A binder for this site on a Methylococcaceae transcriptional regulator faces a mixed chemical problem. Charged and polar side chains lie beside small hydrophobic patches, so covering the greasy parts risks burying a polar group without a partner.

The target sequence: MSPFSQSLISLRSRYGIRQGELAEMVGYEQSYISALEVGLKGPPTTELVDRICDELSLSDEERQKLHDARDASQRKFTIDVDTREDVYWMFKDLMEYLSELSEAQVRVIREVVRIRDQQKPQIIRSMRRTKRHKVEEATM

The starting minibinder, 73 residues long: SELLDRMNPELYDEDEVRYIYYAYALNQAYDDDDPPPPPPSEDSDALARRYFADPEFQRGFRAFYEEFERRRQ

This is the structural model for those sequences.
Amino acid sequence: MSPFSQSLISLRSRYGIRQGELAEMVGYEQSYISALEVGLKGPPTTELVDRICDELSLSDEERQKLHDARDASQRKFTIDVDTREDVYWMFKDLMEYLSELSEAQVRVIREVVRIRDQQKPQIIRSMRRTKRHKVEEATM
Amino acid sequence: SELLDRMNPELYDEDEVRYIYYAYALNQAYDDDDPPPPPPSEDSDALARRYFADPEFQRGFRAFYEEFERRRQ
């Protein structure tokens, strides 16, 4: 179950909206909404997410959470042309063992990749590898 | 049965289960690279009605729905 599928179910349940009603409100076939909900299709475009947010008058917080869930549900990733060789090997290993990872392993991997979010002290410097390098895919 | 594992039994009425089953029948390859479908039309409504009226579909759906209901209880 993808993050978006789970968010969509939770949102419908919270607002008391049936699947067919949601499909009508956003202008999509009910079969497509059904497919999104059970993970038969990948996440929708940002345009559909925006329509859901608008039709349900979602708060800014709810809107951000739904967009985050969409982004987290992406099933295709592209690697920047400037990607280091060791990152290529990391992805090869990750893809090879993906279905065999335990919950504990996934938790550790997530914590490791987020280490820079927990930096202390936080000194904002002029970084030589600034955002201008664009070596990081924002939507991985 | 794998599709049923993705469905929370408390969330769907029979009509919604029928549309999930229909979506599965349409997406036999279940390729998530497919572009978003076009907006609903009279042709897409007619297609759904033809599927729902088809005896083979009805038999398959009945078996699917009976297992869904068994899991609900």
């Amino acid at each position: 179950m993808s993050p978006f599928s789970q968010s969509l179910i939770s949102l419908r349940s919270r607002y008391g909206i049936r699947q067919g009603e949601l499909a009508e409100m956003v202008g999509y076939e009910q079969s497509y909404i059904s497919a999104l909900e059970v993970g038969l299709k990948g996440p929708p475009t940002t345009e559909l997410v925006d329509r859901i947010c608008d039709e349900l008058s979602l708060s800014d917080e709810e809107r951000q959470k739904l967009h985050d869930a969409r982004d987290a549900s992406q099933r295709k990733f592209t690697i920047d042309v400037d990607t280091r060789e060791d990152v290529y090997w990391m992805f090869k290993d990750l893809m090879e063992y993906l279905s065999e990872l335990s919950e504990a392993q996934v938790r550790v991997i997530r914590e490791v990749v987020r280490i820079r979010d927990q930096q202390k002290p936080q000194i904002i410097r002029s970084m030589r590898r600034t955002k201008r390098h664009k070596v990081e895919e924002a939507t991985m | 049965s794998e599709l049923l594992d993705r469905m929370n039994p408390e969330l769907y009425d029979e009509d919604e289960v029928r549309y999930i089953y229909y979506a599965y029948a349409l997406n036999q390859a279940y390729d998530d690279d497919d572009p978003p479908p076009p907006p609903p039309s009279e042709d897409s409504d007619a297609l759904a009605r033809r599927y729902f009226a088809d005896p083979e579909f009805q038999r398959g759906f009945r078996a699917f729905y009976e297992e869904f209901e068994r899991r609900r209880q």

All structures and changes in binding described here came from computation, and none was measured in the lab. Each design made substitutions in the best binder so far, the incumbent, and was compared with it.

## Design 1: Asp32 and Asp33

The first design changed aspartate 32 to proline and aspartate 33 to glycine. These loop residues had formed salt bridges with the target's Arg75 and Lys76, respectively. Predicted binding was about the same, and the starting binder stayed. Neither replacement held a steady contact, suggesting that those bridges contributed little, as is common for exposed ion pairs.

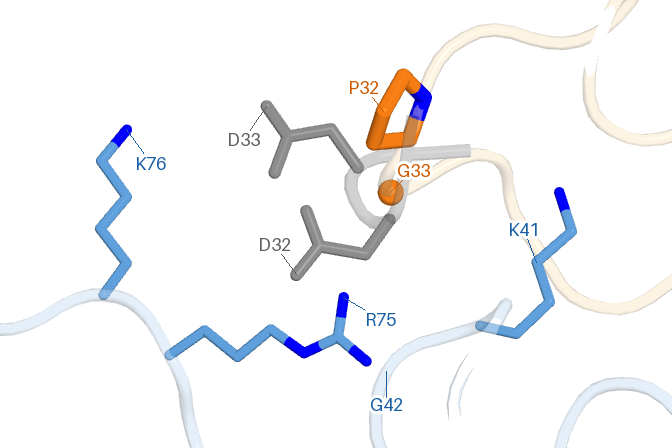
Aspartate 32 to proline and aspartate 33 to glycine near the target's Arg75 and Lys76, with old side chains gray, new ones orange and target residues blue. These views use one predicted model apiece and draw its polar contacts as dashes; the text counts only contacts that most of the models share.

## Design 2: Arg6 and Asp33

Next came arginine 6 to tyrosine and aspartate 33 to glutamate. Arg6, in the first helix, had hydrogen-bonded to the backbone of the target's Val38 and Gly39, while Asp33 had paired with its Lys76. The design was predicted to bind worse, and its placement was uncertain. Since Asp33 had seemed dispensable, suspicion fell on tyrosine, which cannot match arginine's spread of hydrogen-bond donors.

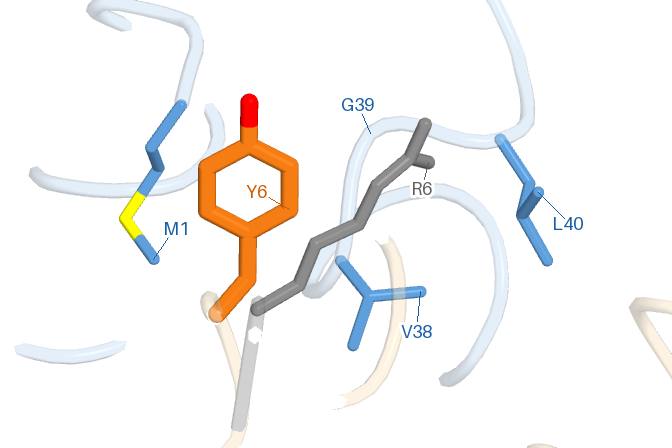
Arginine 6 to tyrosine beside the target's Val38, Gly39 and Leu40.

## Design 3: Glu16 and Asp33

Glutamate 16 to phenylalanine accompanied aspartate 33 to asparagine, again at the contact with the target's Lys76. From the second helix, Glu16 had bridged to the target's Arg18 and hydrogen-bonded to its Gln19 backbone. By the model, binding became far less likely. No reliable pose emerged, but a phenyl ring could supply neither of those polar interactions.

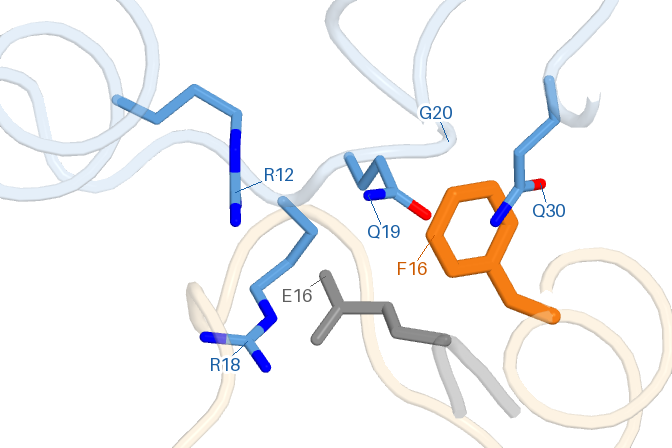
Glutamate 16 to phenylalanine, laid onto the earlier pose near the target's Arg12, Arg18 and Gln19.

## Design 4: Tyr19 and Ile20

The second helix received tyrosine 19 to tryptophan and isoleucine 20 to asparagine. The old residues had rested against the target's Gln30 and Val38, respectively. This pair was predicted to bind better and became the incumbent.

Trp19 hydrogen-bonded to the target's Gln30 and lay against both it and Ser31. Asn20 kept the Val38 contact and added hydrogen bonds to the target's Gln19 and Ser34. Both seemed suited to a partly polar surface, offering packing and hydrogen bonding together, though their contributions could not be separated. The binder's Asp32 lost its salt bridge along the way.

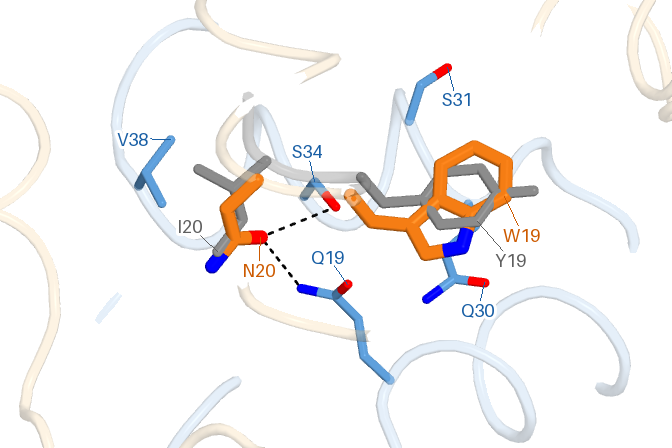
Tyrosine 19 to tryptophan and isoleucine 20 to asparagine among the target's Gln19, Gln30, Ser31, Ser34 and Val38.

## Design 5: Asp15 and Glu16

Aspartate 15 to leucine was paired with glutamate 16 to tyrosine. Asp15 had only grazed the target's Gln30, whereas Glu16 by now bridged to both its Arg12 and Arg18. The change was computed to be strongly unfavorable, with no dependable pose. Removing neighboring acids opposite those arginines probably spoiled the charge match.

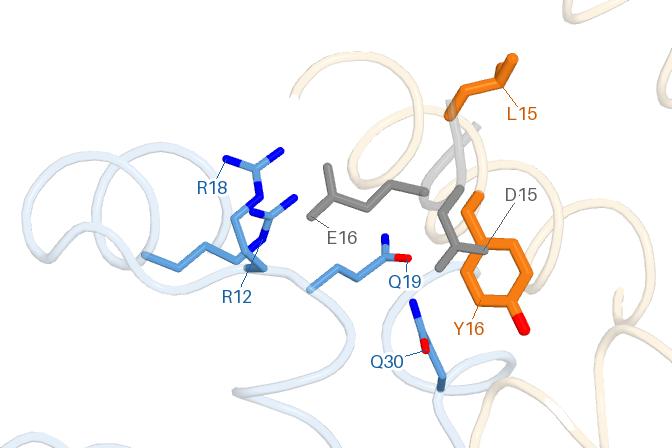
Aspartate 15 to leucine and glutamate 16 to tyrosine, laid onto the earlier pose by the target's Arg12, Arg18 and Gln30.

## Design 6: Asp13 and Asn20

This design combined aspartate 13 to glutamate with asparagine 20 to glycine. Asp13 had paired with the target's Arg18, and Asn20 had hydrogen-bonded to its Gln19 and Ser34. Predicted binding worsened. Glu13 hardly reached the arginine, and Gly20 offered only a backbone hydrogen bond to the serine. Glycine also tends to destabilize helices, which may have added to the cost.

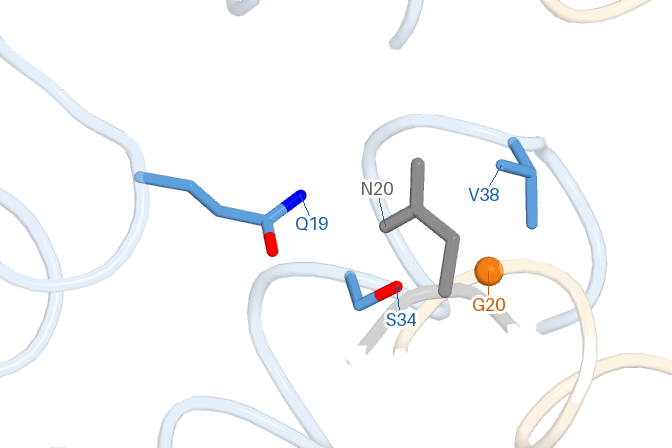
Asparagine 20 to glycine opposite the target's Gln19, Ser34 and Val38.

## Design 7: Leu11 and Trp19

Here the substitutions were leucine 11 to glutamate and tryptophan 19 to aspartate. Leu11 had leaned on the target's Ile9, and Trp19 had covered its Gln30 and Ser31. The design was far less likely to bind, by the model, and could not be placed with confidence. Both changes put charge where nonpolar surface had packed, so either could have been responsible.

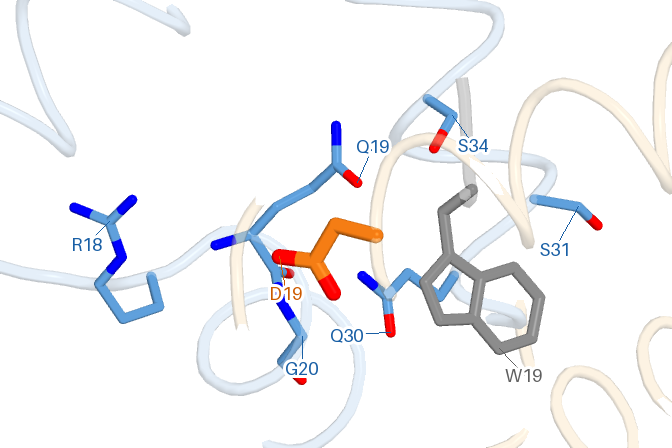
Tryptophan 19 to aspartate, laid onto the earlier pose near the target's Gln30, Ser31 and Ser34.

## Design 8: Pro39 and Ala48

Proline 39 to arginine, in the long loop, came with alanine 48 to arginine, in the third helix. Neither old residue had touched the target consistently. The result was predicted to bind far better and took over as incumbent.

The contacts did not explain the gain. Arg48 found no steady partner, and Arg39 sat near the target's Arg51, a normally repulsive arrangement. An indirect effect on the acid-rich binder's shape or overall charge was possible.

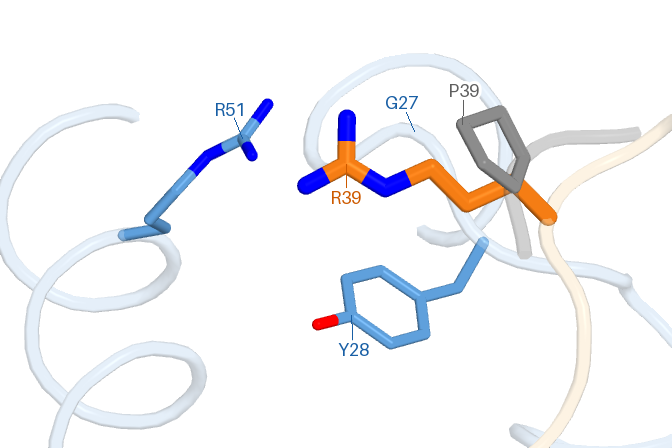
Proline 39 to arginine near the target's Gly27, Tyr28 and Arg51.

## Design 9: Asn20 and Pro37

Asparagine 20 to leucine was tried with proline 37 to histidine. Asn20 had bonded to the target's Gln19 and Ser34, and Pro37 had nestled against its Tyr28 and Tyr32. The model judged the pair strongly unfavorable. Leu20 touched the target's Ser34 and Val38 without hydrogen bonds, while His37 left the tyrosines and merely brushed its Glu29. Either loss could have mattered.

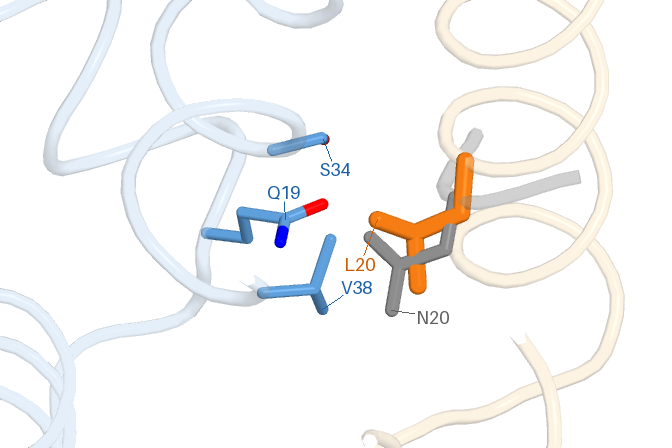
Asparagine 20 to leucine facing the target's Gln19, Ser34 and Val38.

## Design 10: Tyr22 and Arg39

Tyrosine 22 to leucine joined arginine 39 to phenylalanine. Tyr22 had lain against the target's Ser31, and Arg39 close to its Arg51. The design was predicted to bind worse. Phe39 packed against the target's Glu29, but Leu22 lost touch, and the binder's Ser44 traded its hydrogen bond to that glutamate for one to the target's Gln30 backbone. Relieving the apparent repulsion did not seem to offset the losses.

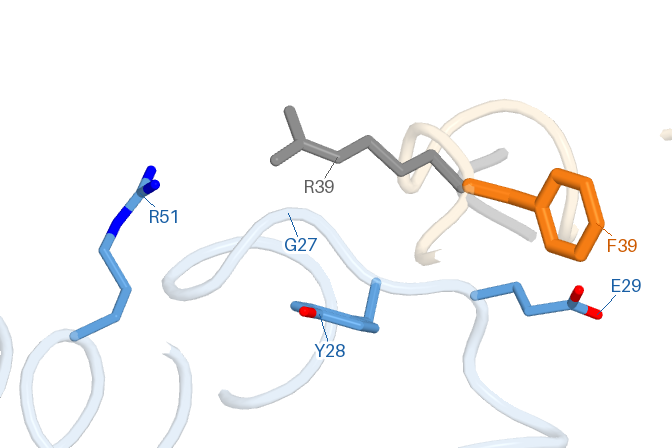
Arginine 39 to phenylalanine near the target's Tyr28, Glu29 and Arg51.

## Design 11: Glu16 and Trp19

Glutamate 16 to aspartate and tryptophan 19 to glycine altered the residues contacting the target's Arg12 and Arg18, and its Gln30 and Ser31. Binding became much less likely, by the model, and the pose was unresolved. Shortening the acid while deleting the indole probably weakened adjacent anchors at once.

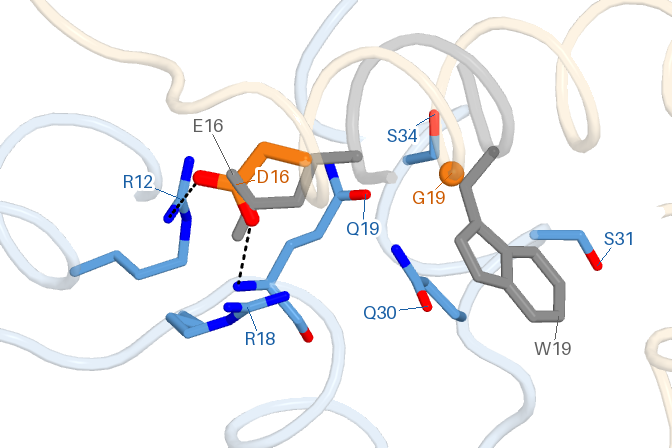
Glutamate 16 to aspartate and tryptophan 19 to glycine by the target's Arg12, Arg18, Gln30 and Ser31.

## Design 12: Pro38 and Tyr65

The substitutions were proline 38 to leucine and tyrosine 65 to leucine. Pro38 had skimmed the target's Glu29, while Tyr65, in the fourth helix, had no steady target contact. The combination was computed to be favorable and became the incumbent.

Leu38 packed against the target's Tyr32 and formed a backbone-to-backbone hydrogen bond with its Glu29. Unlike proline, leucine has a backbone NH to donate, which may have helped. Leu65 stayed off the interface, though an effect on the fold could not be excluded. The binder's Asp32 also gained a salt bridge to the target's Lys41, while Asp33 lost its own.

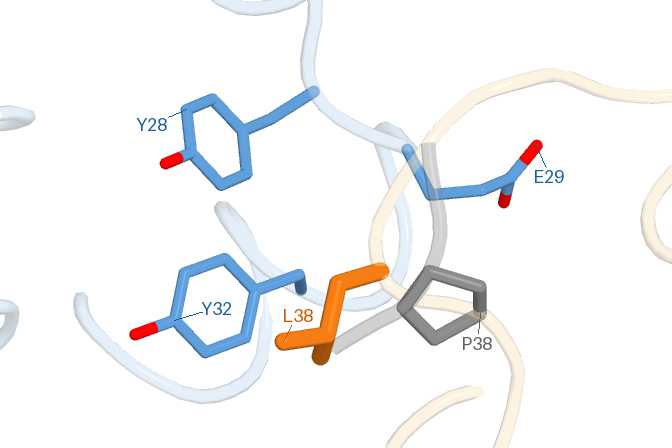
Proline 38 to leucine beside the target's Tyr28, Glu29 and Tyr32.

## Design 13: Glu16 and Trp19

Glutamate 16 to aspartate returned, now with tryptophan 19 to histidine. The old residues had engaged the target's Arg12 and Arg18, and its Gln30 and Ser31. The model predicted poorer binding. Asp16 hydrogen-bonded to the target's Gln30 but bridged to neither arginine, and His19 only packed against that glutamine. Keeping charge and aromaticity was apparently insufficient without the original reach.

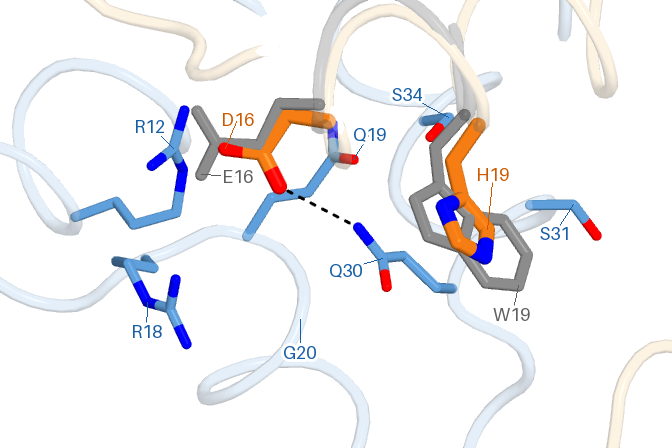
Glutamate 16 to aspartate and tryptophan 19 to histidine among the target's Arg12, Arg18, Gln19 and Gln30.

## Design 14: Arg6 and Glu16

Arginine 6 to tryptophan was combined with glutamate 16 to lysine. Arg6 had bonded to the target's backbone at Val38 and Gly39, and Glu16 had paired with its Arg12 and Arg18. This was computed to be highly unfavorable, leaving no credible pose. Lysine would face positive charges, and the missing backbone bonds may have compounded the problem.

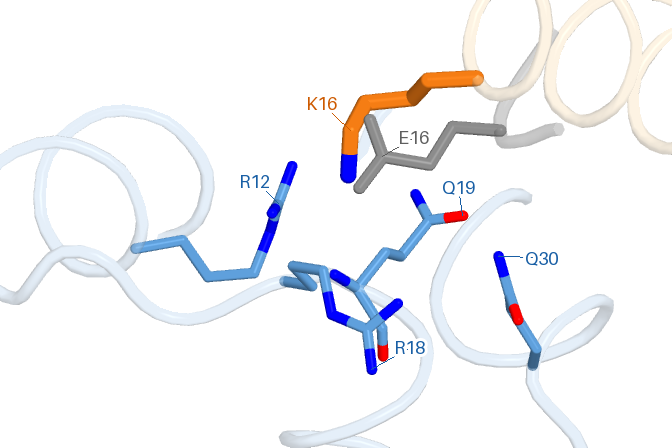
Glutamate 16 to lysine near the target's Arg12 and Arg18.

## Design 15: Leu11 and Tyr22

Leucine 11 to glutamate came with tyrosine 22 to tryptophan, at the contacts with the target's Ile9 and Ser31, respectively. The design was predicted to bind far worse, and its position was uncertain. A carboxylate is a poor partner for isoleucine, though the bulkier ring might also have fitted badly.

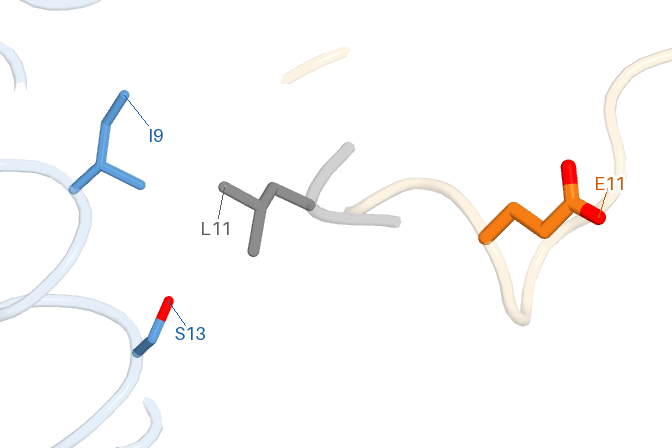
Leucine 11 to glutamate, laid onto the earlier pose by the target's Ile9 and Ser13.

## Design 16: Arg6 and Asp13

Arginine 6 to tryptophan and aspartate 13 to tyrosine replaced the partners of the target's Val38–Gly39 backbone and Arg18. By the model, the design was much less likely to bind. Trp6 rested on the valine and Tyr13 on the arginine, so polar interactions gave way to packing that probably could not compensate. The binder's Leu3 also lost its contact with that valine.

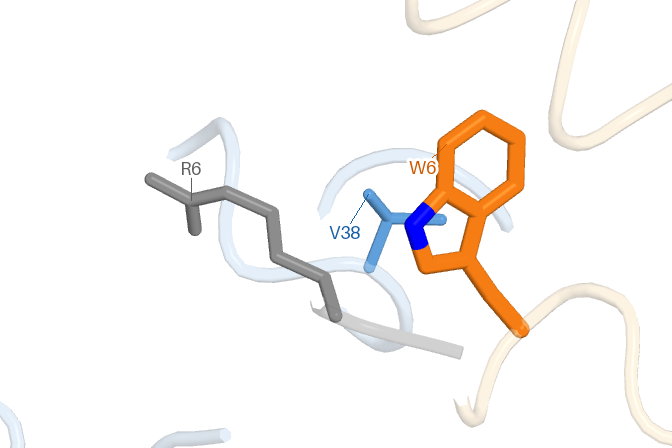
Arginine 6 to tryptophan at the target's Val38, with the old binder laid onto the new pose.

## Design 17: Tyr12 and Glu16

Tyrosine 12 to asparagine accompanied glutamate 16 to aspartate. Tyr12 had hydrogen-bonded to the target's Glu37, and Glu16 had bridged to its Arg12 and Arg18. Predicted binding fell sharply. Asn12 made no lasting contact, and Asp16 only grazed the target's Arg12, Gln19 and Gln30. Both side chains looked too short for the original partners.

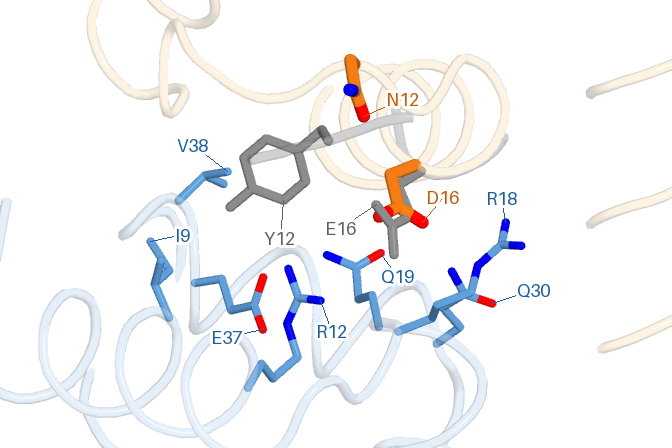
Tyrosine 12 to asparagine and glutamate 16 to aspartate near the target's Arg12, Arg18 and Glu37.

## Design 18: Met7 and Asp13

Methionine 7 to phenylalanine was paired with aspartate 13 to tryptophan. Met7 had lightly touched the target's Val38, and Asp13 had bridged to its Arg18. The pair was predicted to bind far worse. With no trustworthy pose, crowding by the large rings was only a guess.

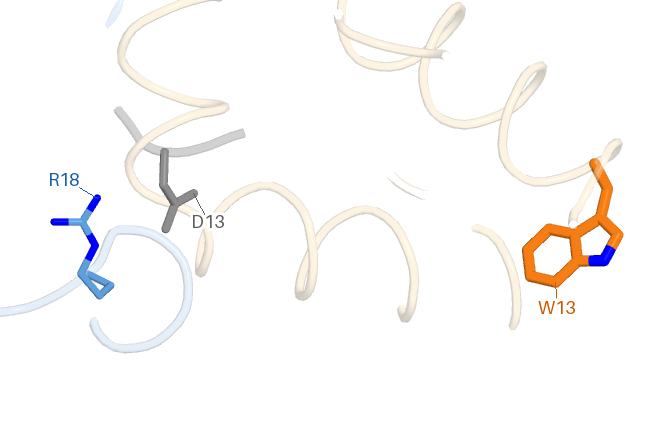
Aspartate 13 to tryptophan, laid onto the earlier pose beside the target's Arg18.

## Design 19: Asp13 and Asp31

This design changed aspartate 13 to alanine and aspartate 31 to alanine. Asp13 had paired with the target's Arg18, while Asp31 had no regular partner. The computed effect was roughly neutral, and the incumbent stayed. The alanines only brushed the target's Arg18 and Lys41. The Asp13 bridge thus seemed optional, pointing to bulk or the accompanying substitutions in the earlier losses involving this position.

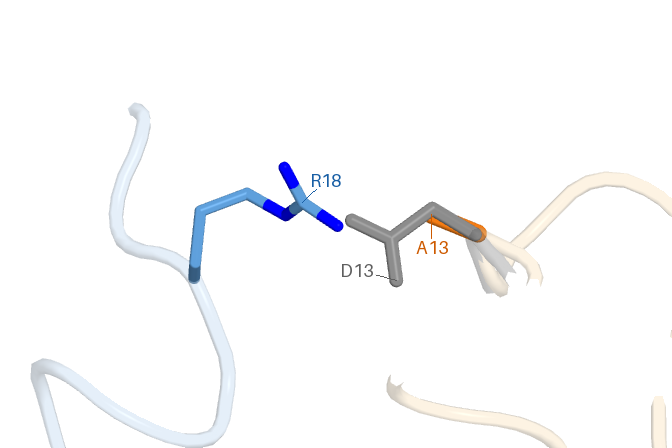
Aspartate 13 to alanine next to the target's Arg18.

## What this target wants

Design 12 was the best overall, with a confidently modelled interface and far better predicted binding than the start. It carried Trp19, Asn20, Leu38, Arg39, Arg48 and Leu65.

Its sequence: SELLDRMNPELYDEDEVRWNYYAYALNQAYDDDDPPPLRPSEDSDALRRRYFADPEFQRGFRAFLEEFERRRQ

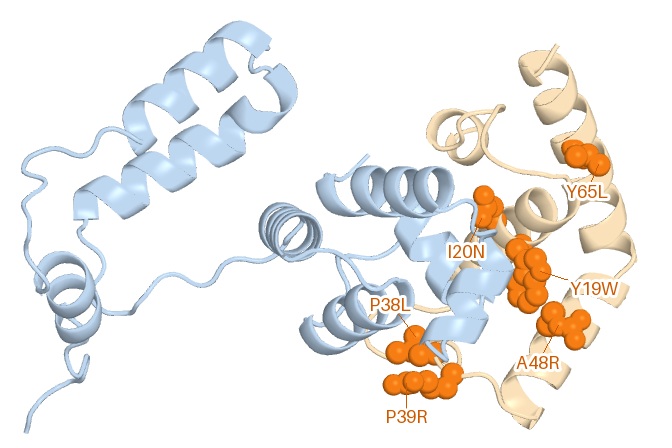
The final complex, with the target pale blue, the binder pale orange and side chains that differ from the start as orange spheres.

Because substitutions came in pairs, preferences at single positions remain inferences. On the binder's second helix, the predictions favor glutamate at 16, long enough to reach the target's Arg12 and Arg18; a large, hydrogen-bonding ring at 19 over its Gln30 and Ser31; and a small amide at 20 for its Gln19 and Ser34. Tyr22 appears worth keeping too.

Nearer the binder's N-terminus, they favor arginine at 6 for the target's exposed backbone, a hydrophobe at 11 against its Ile9, and tyrosine at 12 to reach its Glu37. In the long loop, they favor proline at 37 and leucine at 38 by the target's tyrosines. The arginines at 39 and 48 brought a large predicted gain together, for reasons that remain unclear.

The salt bridges from binder positions 13, 32 and 33 look expendable. The predictions argue against shortening, neutralizing or reversing the charge of Glu16, shrinking Trp19, putting an acid at 11, or placing aromatic rings at 6 and 13.